Q: The target is a FeoA family protein from Sporomusaceae, or possibly one domain of it. Its site spans helix, strand and loop residues and includes several lysines.

Target: MNKPLSQLVPGQAGKVSKITGNSAIQRRMVNMGLAVGTKVEVQKYAPLGDPIEIKLKGFNLSLRKAEAALIVADIAADTDNRRAG

Starting antibody Fv: VH: EVQLQESGPSLVKPSQTLSLTCSVTGDSVTSDFRSWIRKFPGNKLEYMGYILPGGITKYHPSLKSRISITRDTSKNQYYLQLNSVTTEDTATYYCASGDMDVWGAGTTVTVSS VL: DIVLTQSPATLSVTPGDSVSLSCRASQSVSDDLHWYQQKSHESPRLLIKYASTLESGIPSRFSGSGSGTDFTLSINSVETEDFGMYFCQQDYNLPLTFGGGTKLEIK

Structure prediction before any mutation:
């Protein structure tokens, strides 16, 4: 199933399936490492729900909630990913 | 089809800088993560670091004072510089991309007087 | 640093045997654990990504399982071309690290 990253809870992971928005936004997301096919995991939300900290390729990246809403991820069936964390 | 090829010296003297080049064909050097890995005598592998599509680098902490990974988009190459080498830097050096599904053939560098 | 401990260090087997190689992480790496094969004088070859996903072009006799800290690479009916080194690698936390390897050799 596909969801925006902004709708994932901490501990959920998925592979980027689509980046919405204009070409400038798409380039900026890819430059930060968020290309289609990249596995990402939501780590935590700041106390006010914005920004969102995600993990990819061993490092953490902070996204504004509005930015995370533009990144659609394919969420694996409910298996061991929920329990990693 | 993405291909990677390492080039550079096979022998470097202690205290000098080791400089290696990875030539990328079949893809833009800025379209993916680009990595350097080395294999020591005795089959120990070390992930040295990578450069993101946007140019940010992440280095192994034990190397961060000596390592630099850079690139040249006009030549479609990325580079490893390792300063102040010792004999313990003798290894086979590999460039690799993405999910580590594409590797260069490797280049063996000996650090010796 | 996340330490990956591979066991056994060496496995001596006859072609046709089935084997399991272990990789244990010092802390959870989720499913961000990948397996490589390296034969003499060759570059590493990715076999399994994300603990259990078989890389395209890799024979189906290879499979991977596990999550968190305990991972297994299985080879069903070892063939002569399978002898060599096998490494696990994690990319969950920096620094990215490899296991010490398991040598698969002919008995």
């Amino acid at each position: 199933m596909n969801k925006p990253l902004s709708q994932l809870v901490p501990g959920q992971a998925g592979k980027v399936s689509k980046i919405t928005g204009n070409s400038a936004i798409q380039r900026r997301m890819v430059n930060m490492g968020l290309a289609v096919g990249t596995k990402v995991e939501v780590q935590k939300y700041a106390p006010l729900g914005d920004p969102i900290e995600i993990k990819l390729k061993g490092f953490n990246l902070s996204l504004r909630k509005a930015e995370a809403a533009l990144i659609v991820a394919d969420i694996a069936a409910d298996t061991d990913n929920r329990r990693a964390g | 089809e993405v291909q990677l090829q390492e080039s550079g010296p096979s022998l470097v003297k202690p205290s000098q800088t080791l400089s290696l080049t990875c030539s990328v064909t079949g893809d833009s050097v800025t379209s993916d993560f680009r990595s350097w890995i080395r294999k020591f005598p005795g089959n120990k592998l070390e992930y040295m670091g990578y450069i993101l599509p946007g140019g940010i680098t992440k280095y192994h902490p034990s190397l961060k004072s000596r390592i630099s990974i850079t690139r040249d988009t006009s030549k479609n190459q990325y580079y490893l510089q390792l300063n102040s080498v010792t004999t313990e830097d003798t290894a086979t050096y590999y460039c690799a991309s993405g999910d580590m599904d594409v590797w260069g053939a490797g280049t063996t560098v000996t650090v010796s007087s | 640093d996340i330490v990956l401990t591979q066991s056994p260090a060496t496995l001596s087997v006859t072609p046709g045997d089935s084997v399991s190689l272990s990789c244990r992480a010092s802390q959870s790496v989720s499913d961000d654990l990948h397996w490589y094969q390296q034969k003499s004088h060759e570059s590493p070859r990715l076999l399994i990504k994300y603990a259990s996903t078989l890389e395209s072009g890799i024979p189906s006799r290879f499979s991977g399982s596990g999550s968190g800290t305990d991972f297994t690479l299985s080879i069903n009916s070892v063939e002569t071309e399978d002898f060599g080194m096998y490494f696990c690698q994690q990319d969950y936390n920096l620094p990215l690290t490899f296991g010490g390897g398991t040598k698969l050799e002919i008995k």

How should I read the results?

A: Structures and binding outcomes here are a model's predictions, not assay measurements. H: and L: mark the antibody's heavy and light chains, target residues have no prefix, and numbering is sequential along each chain. Each round is compared with the parent sequence, the best design so far.

Q: The first round changes H:Phe33 to Ala, H:Leu52 to Gln and L:Tyr92 to Phe. What happens?

A: H:Phe33 rests against Gly33 and Lys57, H:Leu52 against Phe59, and L:Tyr92 against Lys55, which its backbone also hydrogen-bonds. Predicted affinity falls sharply, leaving no reliable pose. Losing two hydrophobic heavy-chain side chains may be responsible, but the three effects cannot be separated.

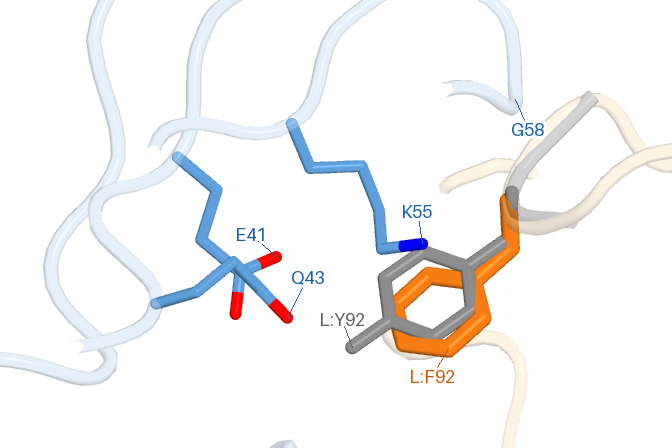
L:Tyr92 to Phe, overlaid on the parent's pose near Glu41 and Lys55, with the old side chain gray, the new one orange and target residues blue. In every panel, a dashed line is a polar contact in that particular model; only those that persist from model to model count as bonds in the text.

Q: What about H:Phe33 to Glu alone, replacing that CDR-H1 ring beside Gly33 and Lys57?

A: Predicted affinity falls. The glutamate forms a salt bridge with Lys57, but the pose shifts, the Gly33 contact goes, and L:Asp91 loses its own bridge to Lys57. The ring's packing seems worth more than another charge.

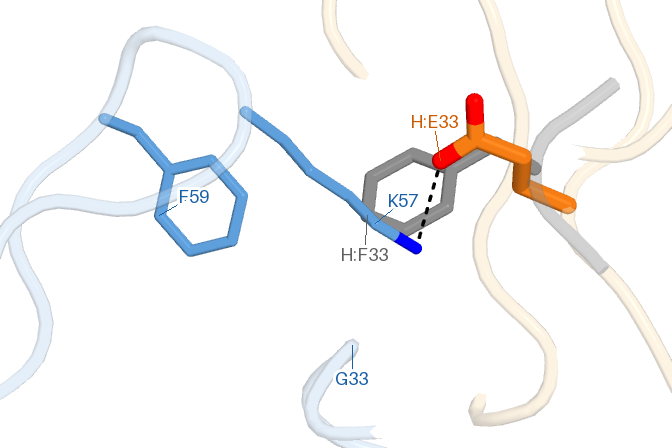
H:Phe33 to Glu, with Gly33, Lys57 and Phe59.

Q: And H:Phe33 to Glu together with L:Tyr92 to Arg, next to Lys55?

A: Again predicted affinity falls. H:Glu33 bridges to Lys57 while L:Asp91 lets go. L:Arg92 pairs with Glu41 but brings a positive charge close to Lys55, which may offset that gain.

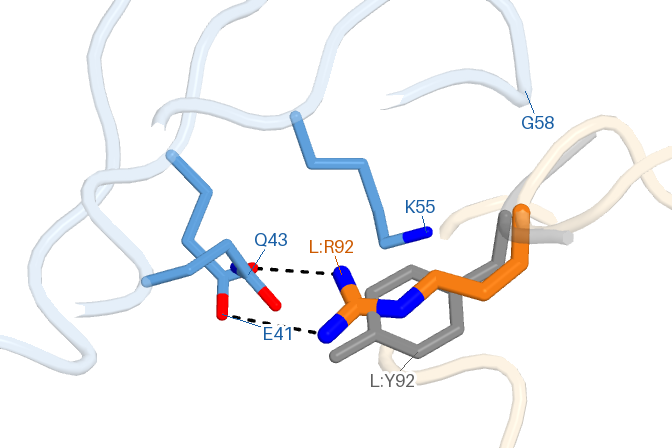
L:Tyr92 to Arg, with Glu41 and Lys55.

Q: How do H:Tyr50 to Leu, L:Ser30 to Val and L:Asp31 to Val fare?

A: H:Tyr50 hydrogen-bonds to the Lys57 backbone and lies against Phe59. In CDR-L1, L:Ser30 grazes Lys39, Glu41 and Ala84, while L:Asp31 forms a salt bridge with Lys39. Predicted affinity falls steeply, and the model cannot place the antibody with confidence. A plausible cause is that the new aliphatic side chains cannot make those polar bonds.

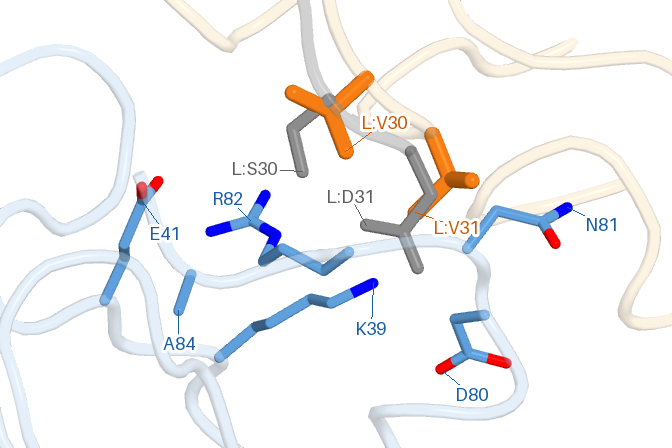
L:Ser30 to Val and L:Asp31 to Val, with Lys39, Glu41 and Ala84.

Q: Suppose the only substitution is H:Tyr50 to Met, where CDR-H2 meets Lys57 and Phe59?

A: Predicted affinity falls. Methionine still touches Phe59, but the pose moves, and both the bond to the Lys57 backbone and the L:Asp91 salt bridge disappear. Hydrophobic contact alone appears insufficient here.

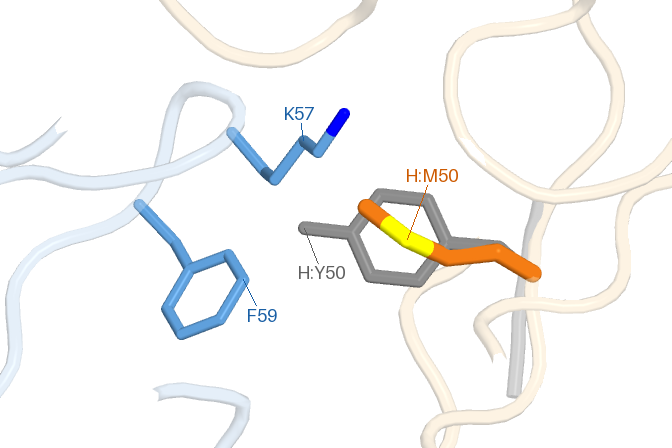
H:Tyr50 to Met, with Lys57 and Phe59.

Q: What comes of H:Arg34 to His with L:Leu96 to Phe?

A: H:Arg34 has no steady contact with the target, and L:Leu96, in CDR-L3, only brushes Lys57 and Gly58. Predicted affinity rises, and both substitutions enter the parent sequence. H:His34 makes no lasting contact either, while L:Phe96 settles against Lys57 and Gly58. That packing may outweigh the loss of L:Asp91's bonds to those residues and of H:Phe33's contact with Gly33, though the histidine could also help indirectly.

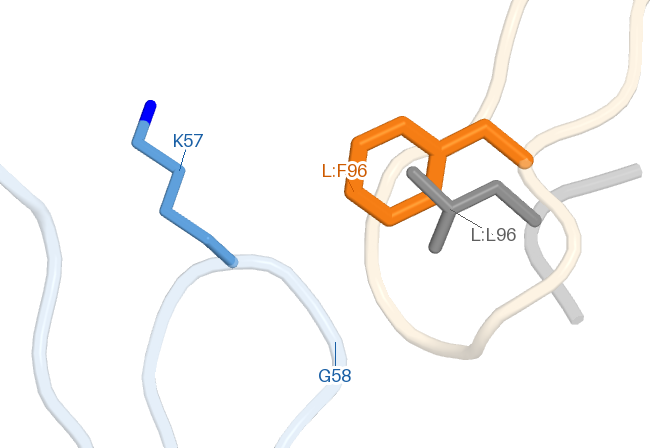
L:Leu96 to Phe, with Lys57 and Gly58.

Q: Next come H:Phe33 to Ile, H:Leu52 to Phe and L:Tyr92 to Glu, at positions touching Lys57, Phe59 and Lys55 respectively. The result?

A: Predicted affinity falls a long way, with no trustworthy pose to explain it. Both heavy-chain positions stay hydrophobic, so their shape may matter, or the cost may lie in losing the tyrosine.

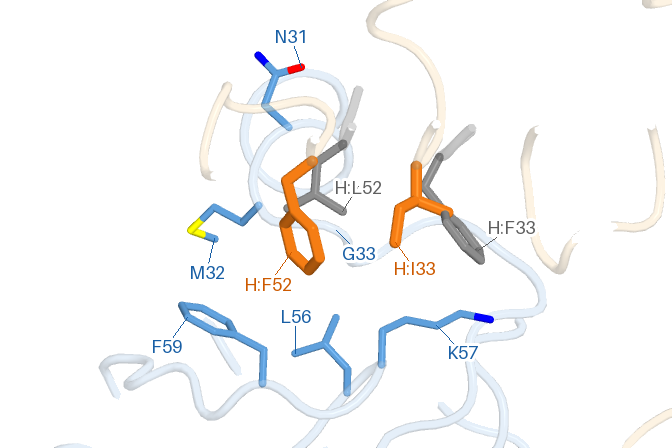
H:Phe33 to Ile and H:Leu52 to Phe, with Gly33, Lys57 and Phe59.

Q: L:Asp31 pairs with Lys39, and L:Phe96 lies against Lys57 and Gly58. What about L:Asp31 to Pro and L:Phe96 to Glu?

A: There is a large fall in predicted affinity, and the pose is uncertain. Giving up a salt bridge and an aromatic contact together is probably costly, and proline might also distort CDR-L1.

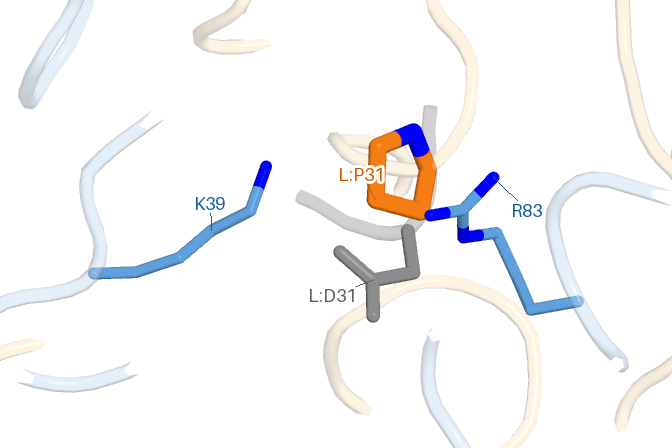
L:Asp31 to Pro, with Lys39 and Arg83.

Q: L:Asp32 also touches Lys39 and forms a salt bridge with it. What does L:Asp32 to Asn do?

A: Predicted affinity rises, so this becomes the parent sequence. Asparagine stays against Lys39, now with a hydrogen bond. L:Tyr92 gains packing and a hydrogen bond with Glu41, and L:Leu94 makes a backbone hydrogen bond with Gly58. With L:Asp31 next door and Glu41 nearby, a neutral amide may fit better than another acid.

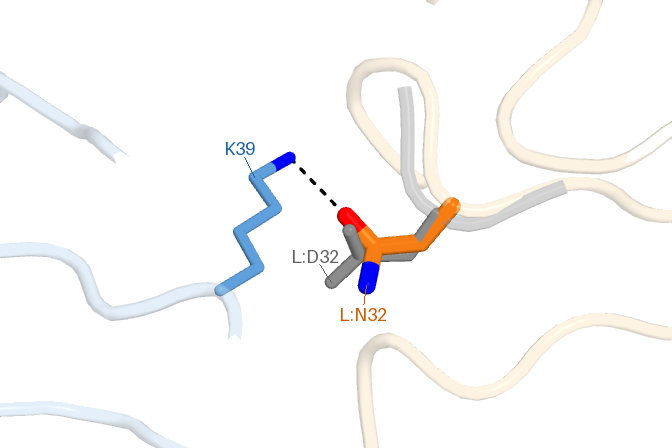
L:Asp32 to Asn, with Lys39.

Q: And L:Tyr50 to Phe, L:Asn93 to Asp and L:Phe96 to Tyr?

A: L:Tyr50, in CDR-L2, leans on Lys15 and Lys39, L:Asn93 hydrogen-bonds to Lys55, and L:Phe96 contacts Lys57 and Gly58. With these three, predicted affinity rises, and all are carried forward. L:Phe50 keeps both lysine contacts, L:Asp93 forms a salt bridge with Lys55, and L:Tyr96 lies against Lys57 and hydrogen-bonds to its backbone. The new polar bonds are likely contributors, although neither is tested alone.

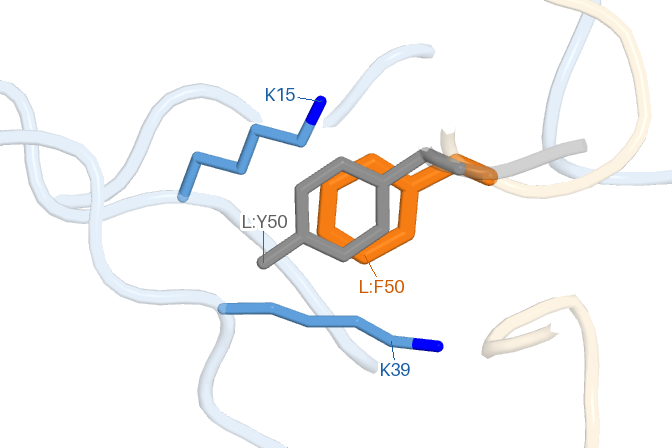
L:Tyr50 to Phe, with Lys15 and Lys39.

Q: What follows from H:Gly54 to Thr, L:Ser30 to Gln and L:Asn32 to Leu?

A: H:Gly54 shares a backbone hydrogen bond with Asn31, and both light-chain residues now hydrogen-bond to Lys39. Predicted affinity falls heavily, and no dependable pose emerges. Larger side chains may crowd these spots, and leucine cannot replace the amide's bond.

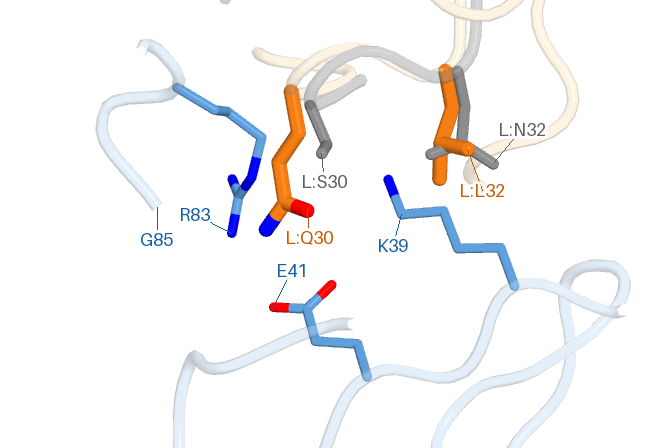
L:Ser30 to Gln and L:Asn32 to Leu, overlaid on the parent's pose near Lys39 and Glu41.

Q: H:Pro53 sits against Val30 on a target helix. How does H:Pro53 to Met fare?

A: Predicted affinity falls. Methionine reaches both Val30 and Gly33, but the pose shifts and H:Asp32 loses a salt bridge with Lys57. Proline's compact, rigid ring may help hold CDR-H2 in shape.

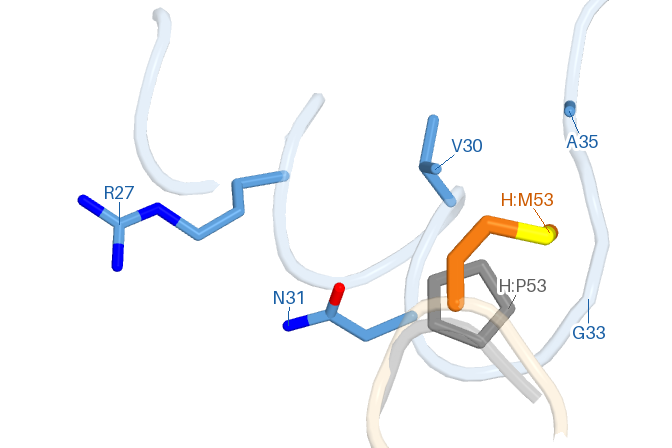
H:Pro53 to Met, with Val30, Asn31 and Gly33.

Q: What about H:Tyr50 to Thr with L:Leu94 to Glu?

A: H:Tyr50 contacts Lys57 and Phe59, and L:Leu94 rests on Gly58. The fall in predicted affinity is large. H:Thr50 keeps Phe59 but loses the bond to the Lys57 backbone, while L:Glu94 keeps its backbone bond with Gly58 and now touches Phe59. The shifted pose gains contacts, including a salt bridge from H:Asp99 to Lys57, but these apparently cannot make up for the lost bond and lost packing by H:Leu52, H:Pro53 and L:Asn32.

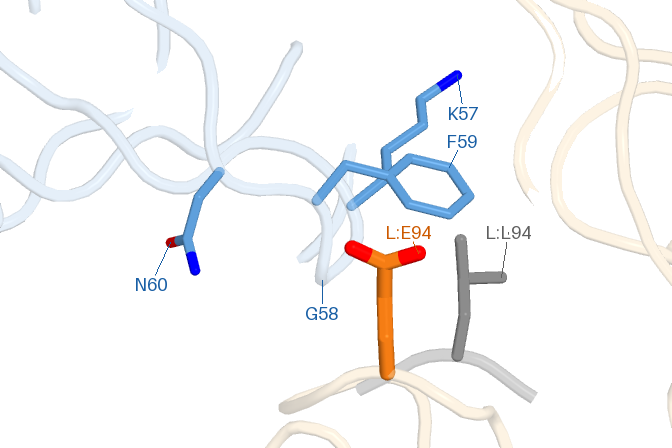
L:Leu94 to Glu, with Gly58 and Phe59.

Q: And H:Tyr50 to Phe, at that same contact, with L:Ser28 to Val, at a position with no steady target contact?

A: Predicted affinity falls. L:Val28 makes no steady contact either. H:Phe50 retains Phe59 but loses Lys57, and the H:Asp32 salt bridge goes too. The missing hydroxyl is the likelier cause, consistent with the other replacements of H:Tyr50.

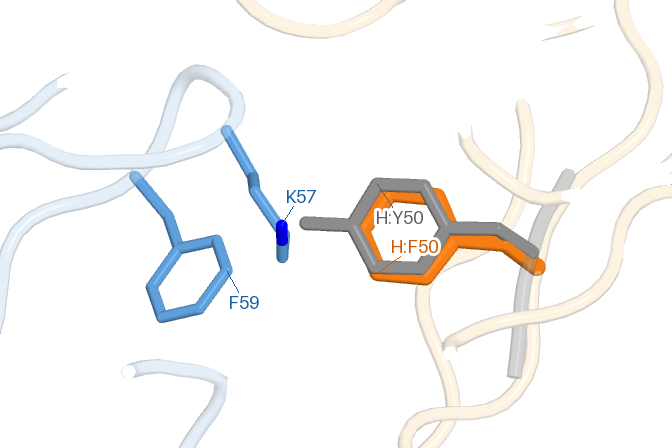
H:Tyr50 to Phe, with Lys57 and Phe59.

Q: What does H:Pro53 to Phe do at the Val30 contact?

A: Predicted affinity falls sharply. The ring only skims Val30 and Asn31, H:Gly54 loses its backbone bond with Asn31, and H:Leu52 leaves Phe59. As with methionine, a larger residue seems to unsettle the surrounding fit.

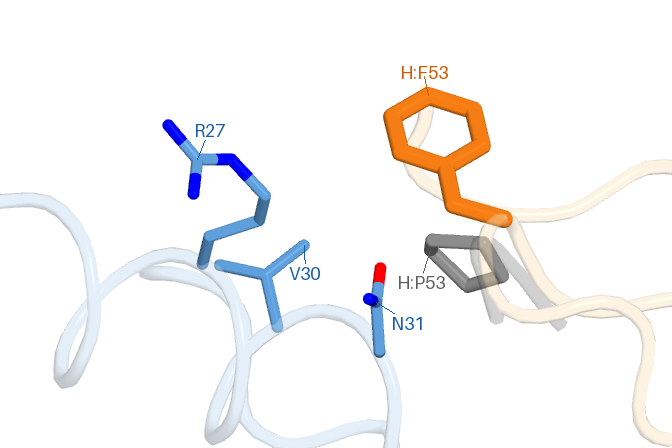
H:Pro53 to Phe, with Arg27, Val30 and Asn31.

Q: Which design is best overall?

A: The one from round ten, with predicted affinity far above the start and a confidently modelled interface. It carries H:Arg34 to His, L:Asp32 to Asn, L:Tyr50 to Phe, L:Asn93 to Asp and L:Leu96 to Tyr.

Its sequence: VH: EVQLQESGPSLVKPSQTLSLTCSVTGDSVTSDFHSWIRKFPGNKLEYMGYILPGGITKYHPSLKSRISITRDTSKNQYYLQLNSVTTEDTATYYCASGDMDVWGAGTTVTVSS VL: DIVLTQSPATLSVTPGDSVSLSCRASQSVSDNLHWYQQKSHESPRLLIKFASTLESGIPSRFSGSGSGTDFTLSINSVETEDFGMYFCQQDYDLPYTFGGGTKLEIK

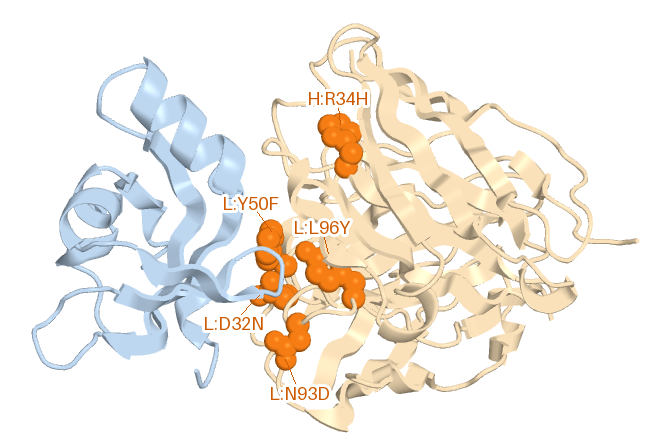
The final complex, with the target pale blue, the antibody pale orange and side chains that differ from the start as orange spheres.

Q: So what does this target want from a binder?

A: The predictions favor surrounding its lysines with aromatic rings and well-placed polar groups. Around Lys57 and Phe59, that means tyrosines at H:50 and L:96 to bond the Lys57 backbone, packing from H:Phe33 and H:Leu52, and an acid at H:32. Lys39 is best served by one acid, L:Asp31, flanked by neutral L:Ser30 and L:Asn32, with a ring at L:50. Lys55 takes L:Tyr92 and L:Asp93, while compact H:Pro53 and H:Gly54 fit the helix. Several of these preferences rest on grouped substitutions or modelled contacts alone.

The predictions disfavor bulk at H:53, removing the hydroxyl at H:50, trading the H:33 ring for a charge, and combinations that make the CDR-L1 contacts hydrophobic.